# Side chains at a nanobody interface

Target, an LtfC/p132/Gp6 beta-sandwich domain-containing protein from Nocardia: MVDYLGYRPNKSTIILSRSAAFTQRFEVTGTPLPNGTTSWIDIYDSDDELLTTWTATTISGTVVDYLIEPQHTEDVAVRTHANYNLYLNYPGTRLPYCWFRGPIVRE

Starting binder, a nanobody: QVQLVESGGGLVQAEGSLRLSCLVSGDIISTASLGWYRQAPGKQREFVARINIAGITYYADSVRGRFTISKDNSKKTLYLQMGSLQPEDTAVYYCRLFYLLSYWGQGTQVTVSS

In silico complex, binder last:
């Protein structure tokens, strides 16, 4: 059996509604995340230009929580062609890996 | 309020060097992605370089190998070290911060004479 080399991001769609918050819990399997772990979402337009970055609200144990209020989601929610990469990075490293990626779709 | 203040622009001869600085208000530099953009007269503002939260850097092809982006979280400052400058690098350079929204500085002029 041929295994993949490297980490493959989970492909998932972020769904945004106009004037609504983005709330999402992500959970790793296995060992809890070290203290000082960071997580963020880079959001791009159709030309691959960075629109903004959302940072995780809390990271504890195996859980990464995002709560992004409507005043910060609206600029993304009005677009029809946005995509994202969600990263984890262990404390003190420059070794982030892409945990999730995919399109952002307006509902 | 997020404020970004650029400095370090000026007149420099071709093949010269210059370092731009961008002071970031508040305690947000370590949780933000930051970048440099530039706008030459009569042209659209274009991407130059970006540094993400983990310190990973990205460069436009036109500046790769000549420019270096960096930041110092303790000094709340983003830098752009520009080397091997050419007249085509003449532009207003803007600091940009990505933190829930995106924010722009006022710009600093860089002029490269031949």
């Amino acid at each position: 059996m041929v295994d993949y080399l490297g980490y493959r991001p989970n492909k998932s769609t972020i769904i945004l509604s106009r004037s609504a918050a983005f709330t999402q819990r992500f959970e790793v399997t296995g060992t809890p995340l070290p203290n000082g772990t960071t997580s963020w979402i880079d959001i791009y337009d159709s030309d691959d230009e960075l629109l903004t970055t959302w940072t995780a609200t809390t990271i504890s144990g195996t859980v990464v929580d995002y709560l992004i209020e409507p005043q910060h989601t609206e600029d993304v929610a009005v677009r029809t062609h946005a995509n994202y990469n969600l990263y984890l990075n262990y404390p003190g490293t420059r070794l982030p890996y892409c945990w999730f990626r995919g399109p952002i779709v307006r509902e | 309020q997020v404020q970004l203040v650029e400095s370090g622009g000026g007149l420099v001869q071709a093949e010269g060097s210059l370092r731009l600085s961008c002071l970031v208000s508040g305690d947000i530099i370590s949780t933000a992605s930051l970048g440099w953009y530039r706008q030459a007269p009569g042209k659209q503002r274009e991407f130059v370089a970006r540094i993400n939260i983990a310190g990973i850097t990205y460069y436009a092809d036109s500046v790769r190998g000549r420019f270096t982006i960096s930041k110092d979280n303790s000094k709340k400052t983003l830098y752009l070290q520009m080397g091997s400058l050419q007249p085509e690098d003449t532009a207003v350079y803007y600091c940009r911060l990505f933190y829930l929204l995106s924010y722009w500085g006022q710009g600093t002029q860089v002029t490269v004479s031949s």

The binder's CDR3 loop lies along the target's Leu50–Trp54 stretch and reaches His72, while CDR1 hydrogen-bonds to target Thr53. CDR2 rests against the target's Trp40, Leu50, Arg94 and Pro96. Numbering is sequential along each chain, not by an antibody scheme.

Every structure here, and every gain, loss or tie, is computed rather than measured. Each variant makes replacements in the baseline, the best binder so far, and is compared with it.

## The loops along the target strand

Q: Can leucine in place of Phe98 be regarded as beneficial for engaging the target?

A: No, it is predicted to be detrimental, so Phe98 stays. The CDR3 ring covers the target's Leu50, Leu51 and Thr52, whereas leucine misses Leu51, perhaps for lack of reach. Binder Arg96 gains a hydrogen bond to the target backbone, but binder Ser33 loses its bond to target Thr53.

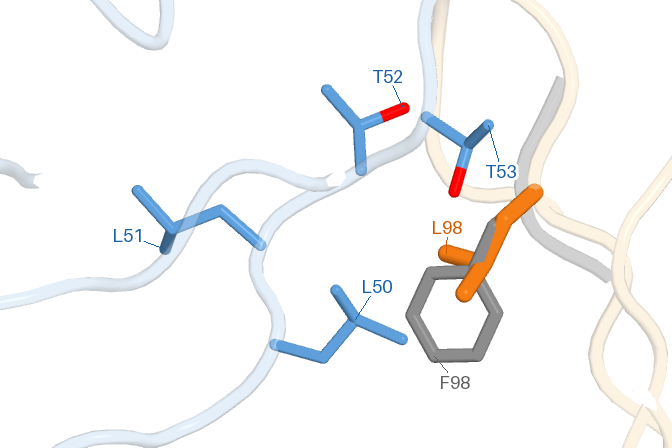
Leucine (orange) in place of Phe98 (gray), with target Leu50, Leu51, Thr52 and Thr53 in blue. Throughout, dashed lines are the polar contacts of just the one model drawn; some don't hold up in repeat predictions, and the text doesn't count them.

Q: Does the binder bind better with leucines in place of Thr31 and Ile53?

A: Yes, it is predicted to, and this becomes the baseline. In CDR1, position 31 goes from grazing target Thr55 to making a backbone hydrogen bond with it. In CDR2, Leu53 keeps isoleucine's packing on target Trp40, and the backbone of binder Gly55 now bonds to target Arg94. Neither replacement can take the credit alone.

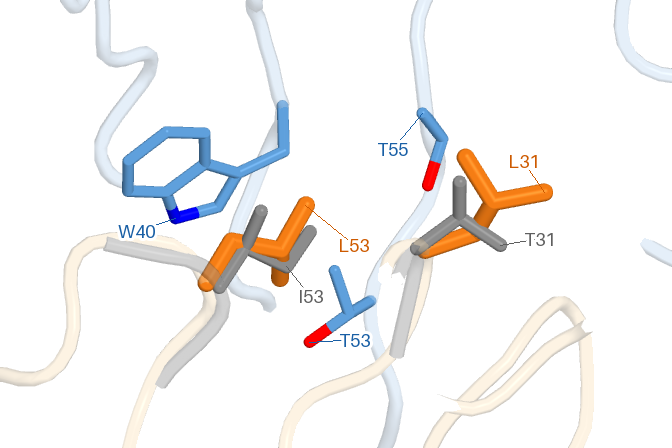
Leucines in place of Thr31 and Ile53, with target Trp40, Thr53 and Thr55.

Q: Is threonine in place of Arg50, with methionine in place of Leu53, a stronger binder, a weaker binder or no change?

A: A much weaker binder, by prediction, and it is dropped. The original CDR2 side chains rest on target Leu50 and Trp40, respectively. The variant cannot be placed reliably on the target, so its contacts offer no explanation.

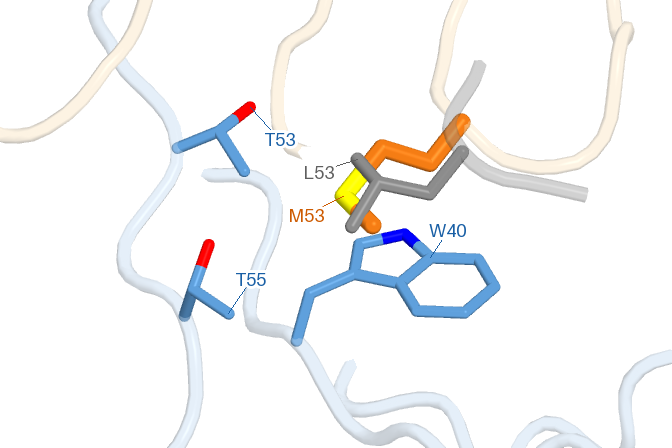
Methionine in place of Leu53, with target Trp40, Thr53 and Thr55.

Q: How does glutamine in place of Leu100 affect binding?

A: Favourably: predicted binding improves, and this is the new baseline. Glutamine keeps this CDR3 position's backbone bonds to target Thr52 and Thr53 and its packing on His72. Packing on target Trp54 gives way to a backbone hydrogen bond, and the side-chain amide bonds to the backbone of target Thr55, which leucine's side chain cannot do. Binder Leu31 and Tyr99 also settle against Thr55. A polar tip seems to suit this accessible stretch of backbone.

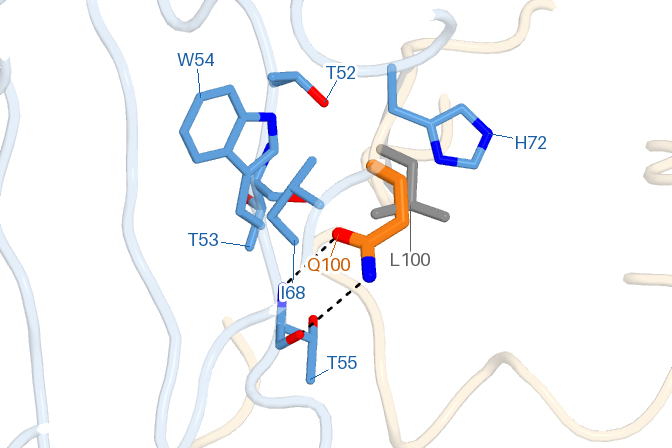
Glutamine in place of Leu100, with target Thr52 to Thr55, Ile68 and His72.

## CDR2 and the neighbouring loops

Q: Does the variant with threonine in place of Ala54 gain or lose affinity?

A: It loses predicted affinity, so Ala54 remains. Alanine's methyl group sits against target Trp40 and Pro96. Threonine trades Pro96 for Asn89 and adds a backbone bond to target Arg94, but in CDR1, Leu31 stops packing on target Thr55 and Ser33 loses its bond to target Thr53. The extra bulk may shift the binder.

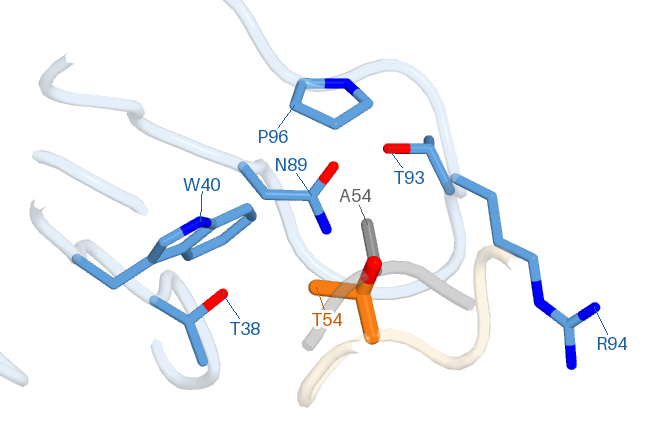
Threonine in place of Ala54, with target Trp40, Asn89, Arg94 and Pro96.

Q: Is it beneficial to have isoleucine in place of Leu31 and phenylalanine in place of Leu53?

A: No, the pair is predicted to be highly detrimental and is discarded. Ile31 only brushes target Thr55, losing both the packing and the backbone bond. Phe53 spreads over target Trp40 and Thr38, while binder Ala54 leaves target Pro96 and binder Ser33 loses its hydrogen bond. The ring may be too large, though either replacement could be responsible.

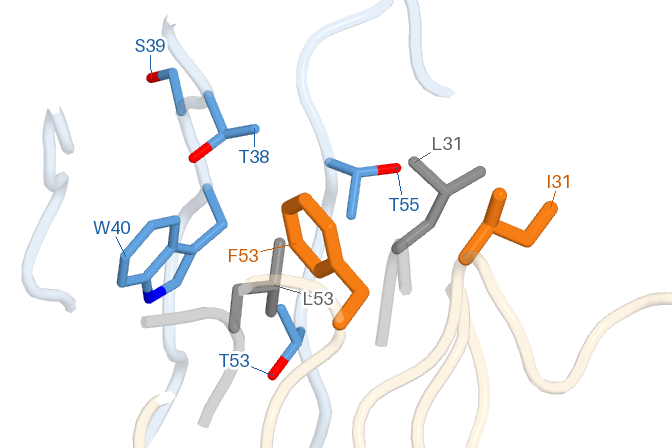
Isoleucine in place of Leu31 and phenylalanine in place of Leu53, with target Thr38, Trp40 and Thr55.

Q: Is binding better with lysine in place of Arg50 and asparagine in place of Tyr99?

A: No, it is predicted to be far worse, and the baseline stands. Both replacements shrink side chains that lie against the target, arginine on Leu50 and tyrosine on Thr55. No dependable bound structure emerges to show which matters more.

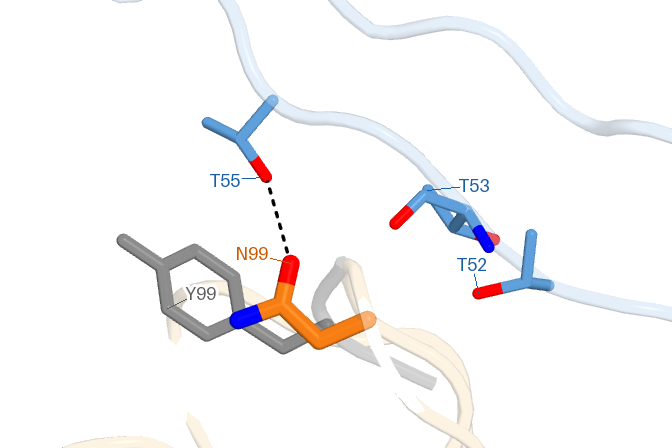
Asparagine in place of Tyr99, with target Thr52, Thr53 and Thr55.

## CDR3 and CDR2 around the strand and the Arg94 loop

Q: Does methionine in place of Phe98 give a stronger binder, a weaker binder or no change?

A: No appreciable change is predicted, and Phe98 is kept. Like leucine, methionine misses target Leu51 and costs binder Ser33 its bond. Here, however, binder Arg96 bonds to the backbone of both target Leu50 and Leu51, which may compensate.

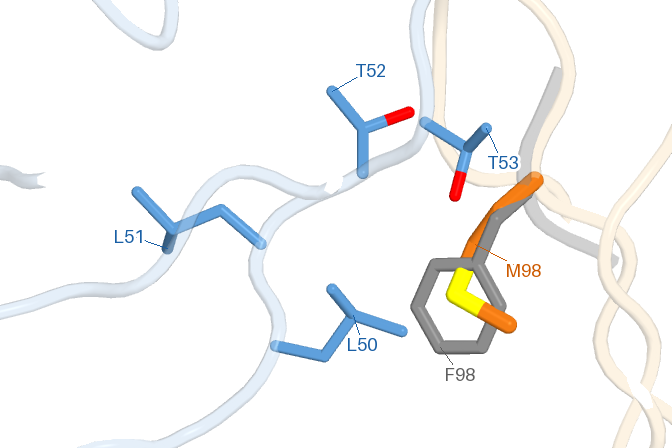
Methionine in place of Phe98, with target Leu50 to Thr53.

Q: What is the effect of asparagine in place of Ile56?

A: It is neutral: predicted binding is essentially unaltered, and Ile56 stays. Asparagine preserves the CDR2 packing on target Arg94 and Pro96 and adds a hydrogen bond to the Arg94 backbone. That bond may merely repay the cost of taking an amide out of water.

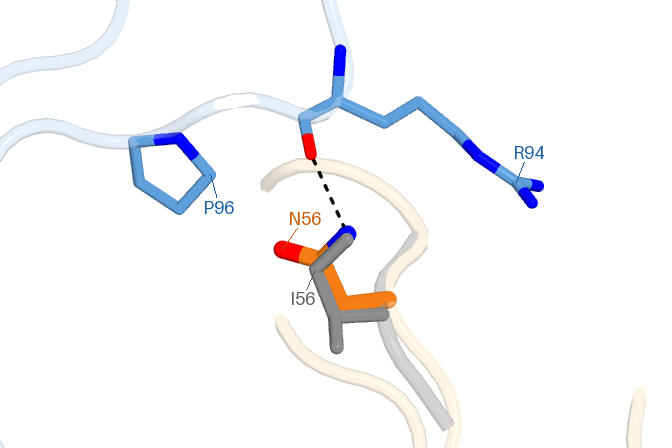
Asparagine in place of Ile56, with target Arg94 and Pro96.

Q: Is affinity gained or lost with phenylalanine in place of Leu53 and glycine in place of Ser102?

A: Much predicted affinity is lost, and neither is adopted. The variant has no trustworthy pose. Ser102 only skims target Leu51 and Thr52, and both variants containing Phe53 fare badly, so suspicion falls on the ring beside target Trp40. Glycine could also loosen CDR3.

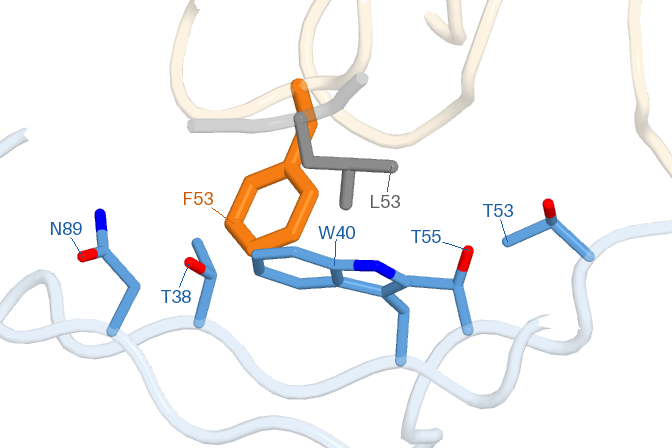
Phenylalanine in place of Leu53, laid onto the baseline's pose, with target Thr38, Trp40 and Asn89.

Q: Can threonine in place of Leu31, with leucine in place of Gln100, be considered beneficial?

A: No, restoring these starting residues is predicted to be detrimental, so the baseline holds. Thr31 retains the backbone bond to target Thr55, which evidently does not require leucine, but loses the packing there, as does binder Tyr99. Leu100 gives up the bonds to target Trp54 and Thr55, consistent with glutamine's earlier gain.

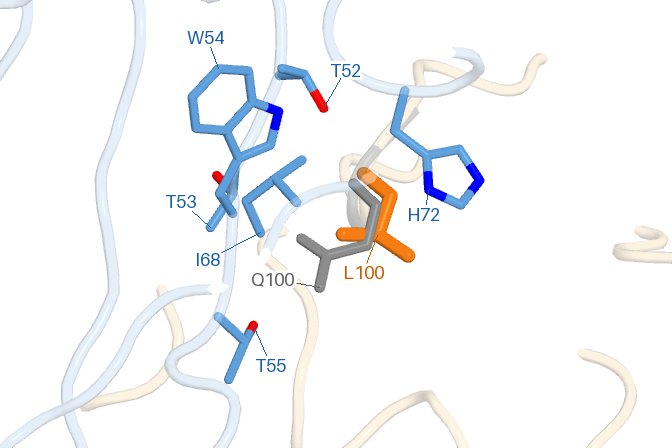
Leucine in place of Gln100, with target Thr52 to Thr55 and His72.

## The face around the target's Trp40

Q: Does the binder bind better with proline in place of Leu53?

A: No, far worse by prediction, so Leu53 stays. Proline still packs on target Trp40, and the contacts do not explain the drop. Its ring restricts the backbone and removes an amide hydrogen, which may strain CDR2.

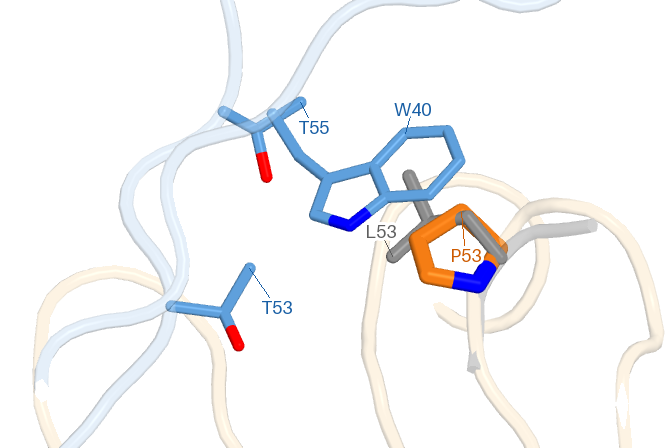
Proline in place of Leu53, with target Trp40, Thr53 and Thr55.

Q: With glutamate in place of Leu53 and methionine in place of Arg96, is the binder stronger, weaker or unchanged?

A: Much weaker in the model, and the pair is set aside. No credible pose is found. A carboxylate may be unwelcome against target Trp40 and near the acidic Asp42, but removing Arg96, which lightly touches target Leu50 and Leu51, could also contribute.

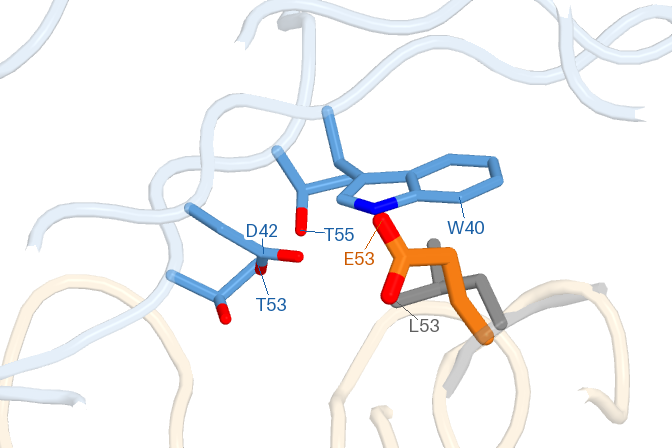
Glutamate in place of Leu53, laid onto the baseline's pose, with target Trp40, Asp42 and Thr53.

Q: How does lysine in place of Arg50, on its own, affect binding?

A: Unfavourably: predicted binding suffers, and Arg50 is retained. Lysine keeps the charge but only grazes target Tyr44 and Leu50, suggesting that arginine's length and flat tip matter. Binder Gln100 gains a bond to target His72, but its bond to target Thr55 goes, along with binder Tyr99's packing there.

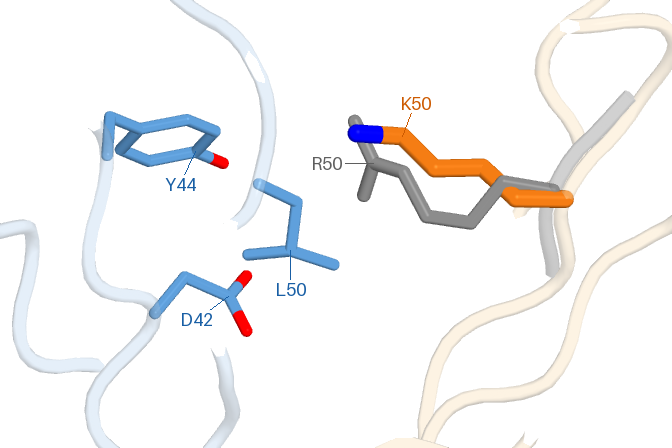
Lysine in place of Arg50, with target Asp42, Tyr44 and Leu50.

Q: Does leucine in place of Ala54 gain or lose affinity?

A: It is expected to lose affinity, leaving Ala54 in the baseline. Leucine adds target Asn89 and Arg94 to alanine's contacts, yet binder Leu31 and Tyr99 stop packing on target Thr55, and binder Ser33 loses its bond. As with threonine, local bulk seems to cost contacts elsewhere.

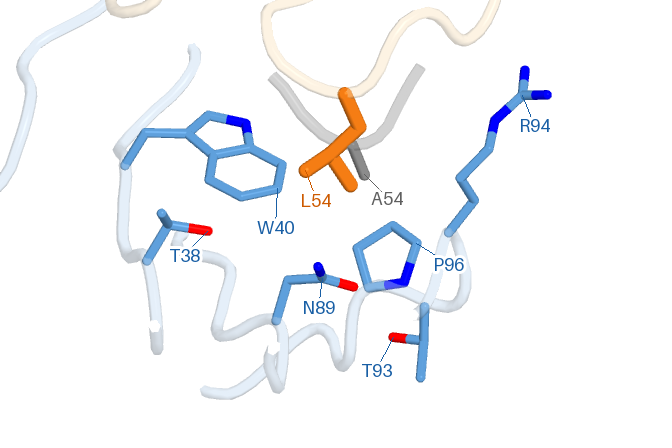
Leucine in place of Ala54, with target Trp40, Asn89, Arg94 and Pro96.

Q: Is glutamate in place of Ile56 beneficial?

A: No, it is predicted to be detrimental and is not kept. Glutamate forms no salt bridge with target Arg94 and stops packing on it, keeping only Pro96, although binder Asn52 now meets target Trp40. Since asparagine is tolerated, unpaired charge or lost packing is a likelier cause than polarity.

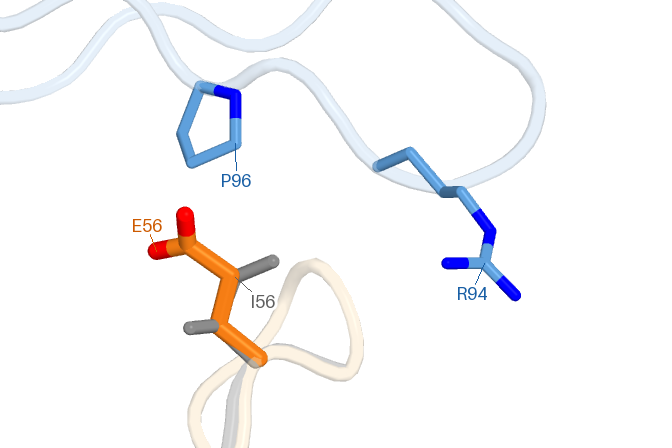
Glutamate in place of Ile56, with target Arg94 and Pro96.

## CDR1 and CDR3 at the strand

Q: Is binding better with asparagine in place of Ser33 and alanine in place of Leu101?

A: Yes, predicted binding is better, and both enter the baseline. The longer Asn33 keeps serine's bond to target Thr53, packs against that residue and also bonds to target Asp42. Ala101 gives up packing on target His72 but keeps the backbone bond to Thr52, and binder Phe98 extends onto target Thr53. Asparagine's added bond is a plausible cause, though neither replacement is tested alone.

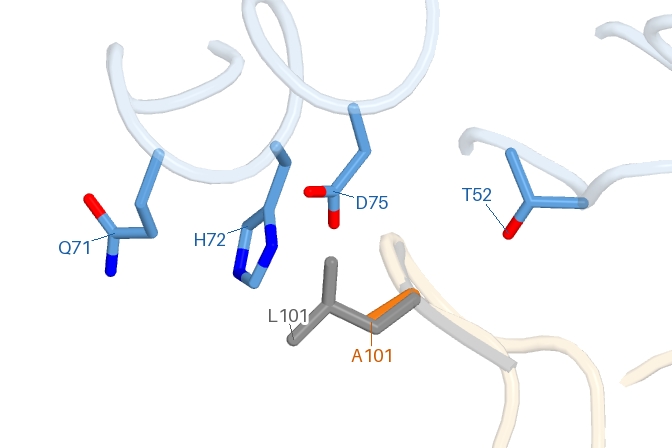
Alanine in place of Leu101, with target Thr52, Gln71, His72 and Asp75.

Q: Does glutamine in place of Leu31 make the binder stronger, weaker or no different?

A: About the same, by prediction, so Leu31 stays. Glutamine keeps the backbone bond to target Thr55 without the packing, which suggests that this packing contributes little.

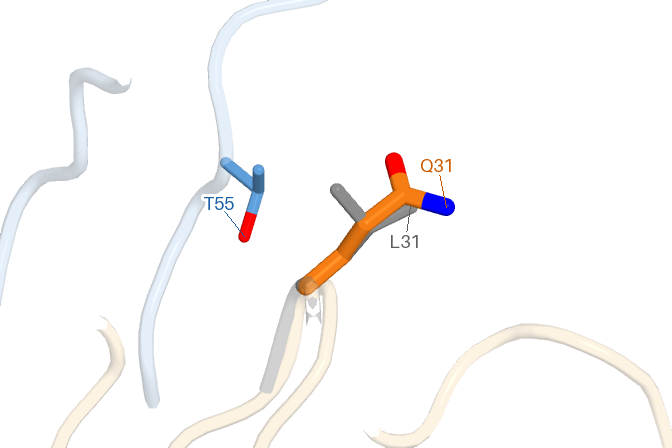
Glutamine in place of Leu31, with target Thr55.

## What this target wants from a binder

The best design carries the replacements Leu31, Asn33, Leu53, Gln100 and Ala101. It has a confidently modelled interface and is predicted to bind far better than the starting nanobody.

Its sequence: QVQLVESGGGLVQAEGSLRLSCLVSGDIISLANLGWYRQAPGKQREFVARINLAGITYYADSVRGRFTISKDNSKKTLYLQMGSLQPEDTAVYYCRLFYQASYWGQGTQVTVSS

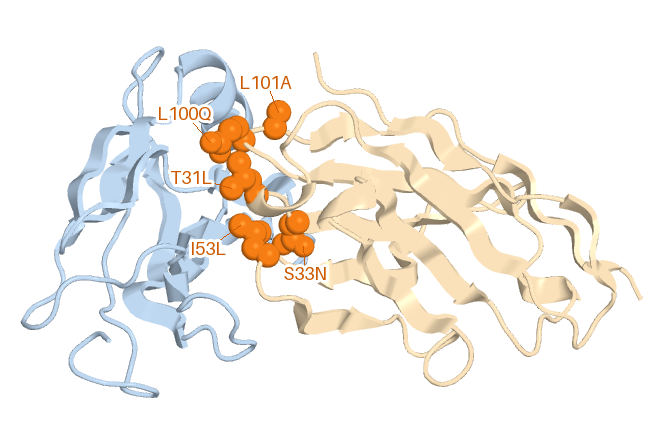
The final complex, with the target pale blue, the binder pale orange and side chains that differ from the start as orange spheres.

Along the target strand, the predictions favor backbone hydrogen bonds from binder positions 31, 100 and 101, with glutamine at 100 reaching the backbone of target Thr55. They favor phenylalanine or methionine over leucine at binder position 98, and leucine or glutamine serves at 31. Asparagine at 33, bridging target Asp42 and Thr53, is favored in combination with alanine at 101.

In the binder's CDR2, they favor arginine at 50 against target Leu50, a medium aliphatic side chain such as leucine at 53 against target Trp40, and a small alanine at 54. Position 56 accepts isoleucine or asparagine beside target Arg94 and Pro96.

They disfavor lysine at 50, proline at 53, extra bulk at 54 and glutamate at 56. Phenylalanine, methionine and glutamate at 53 are also suspect, though each is seen only alongside another replacement.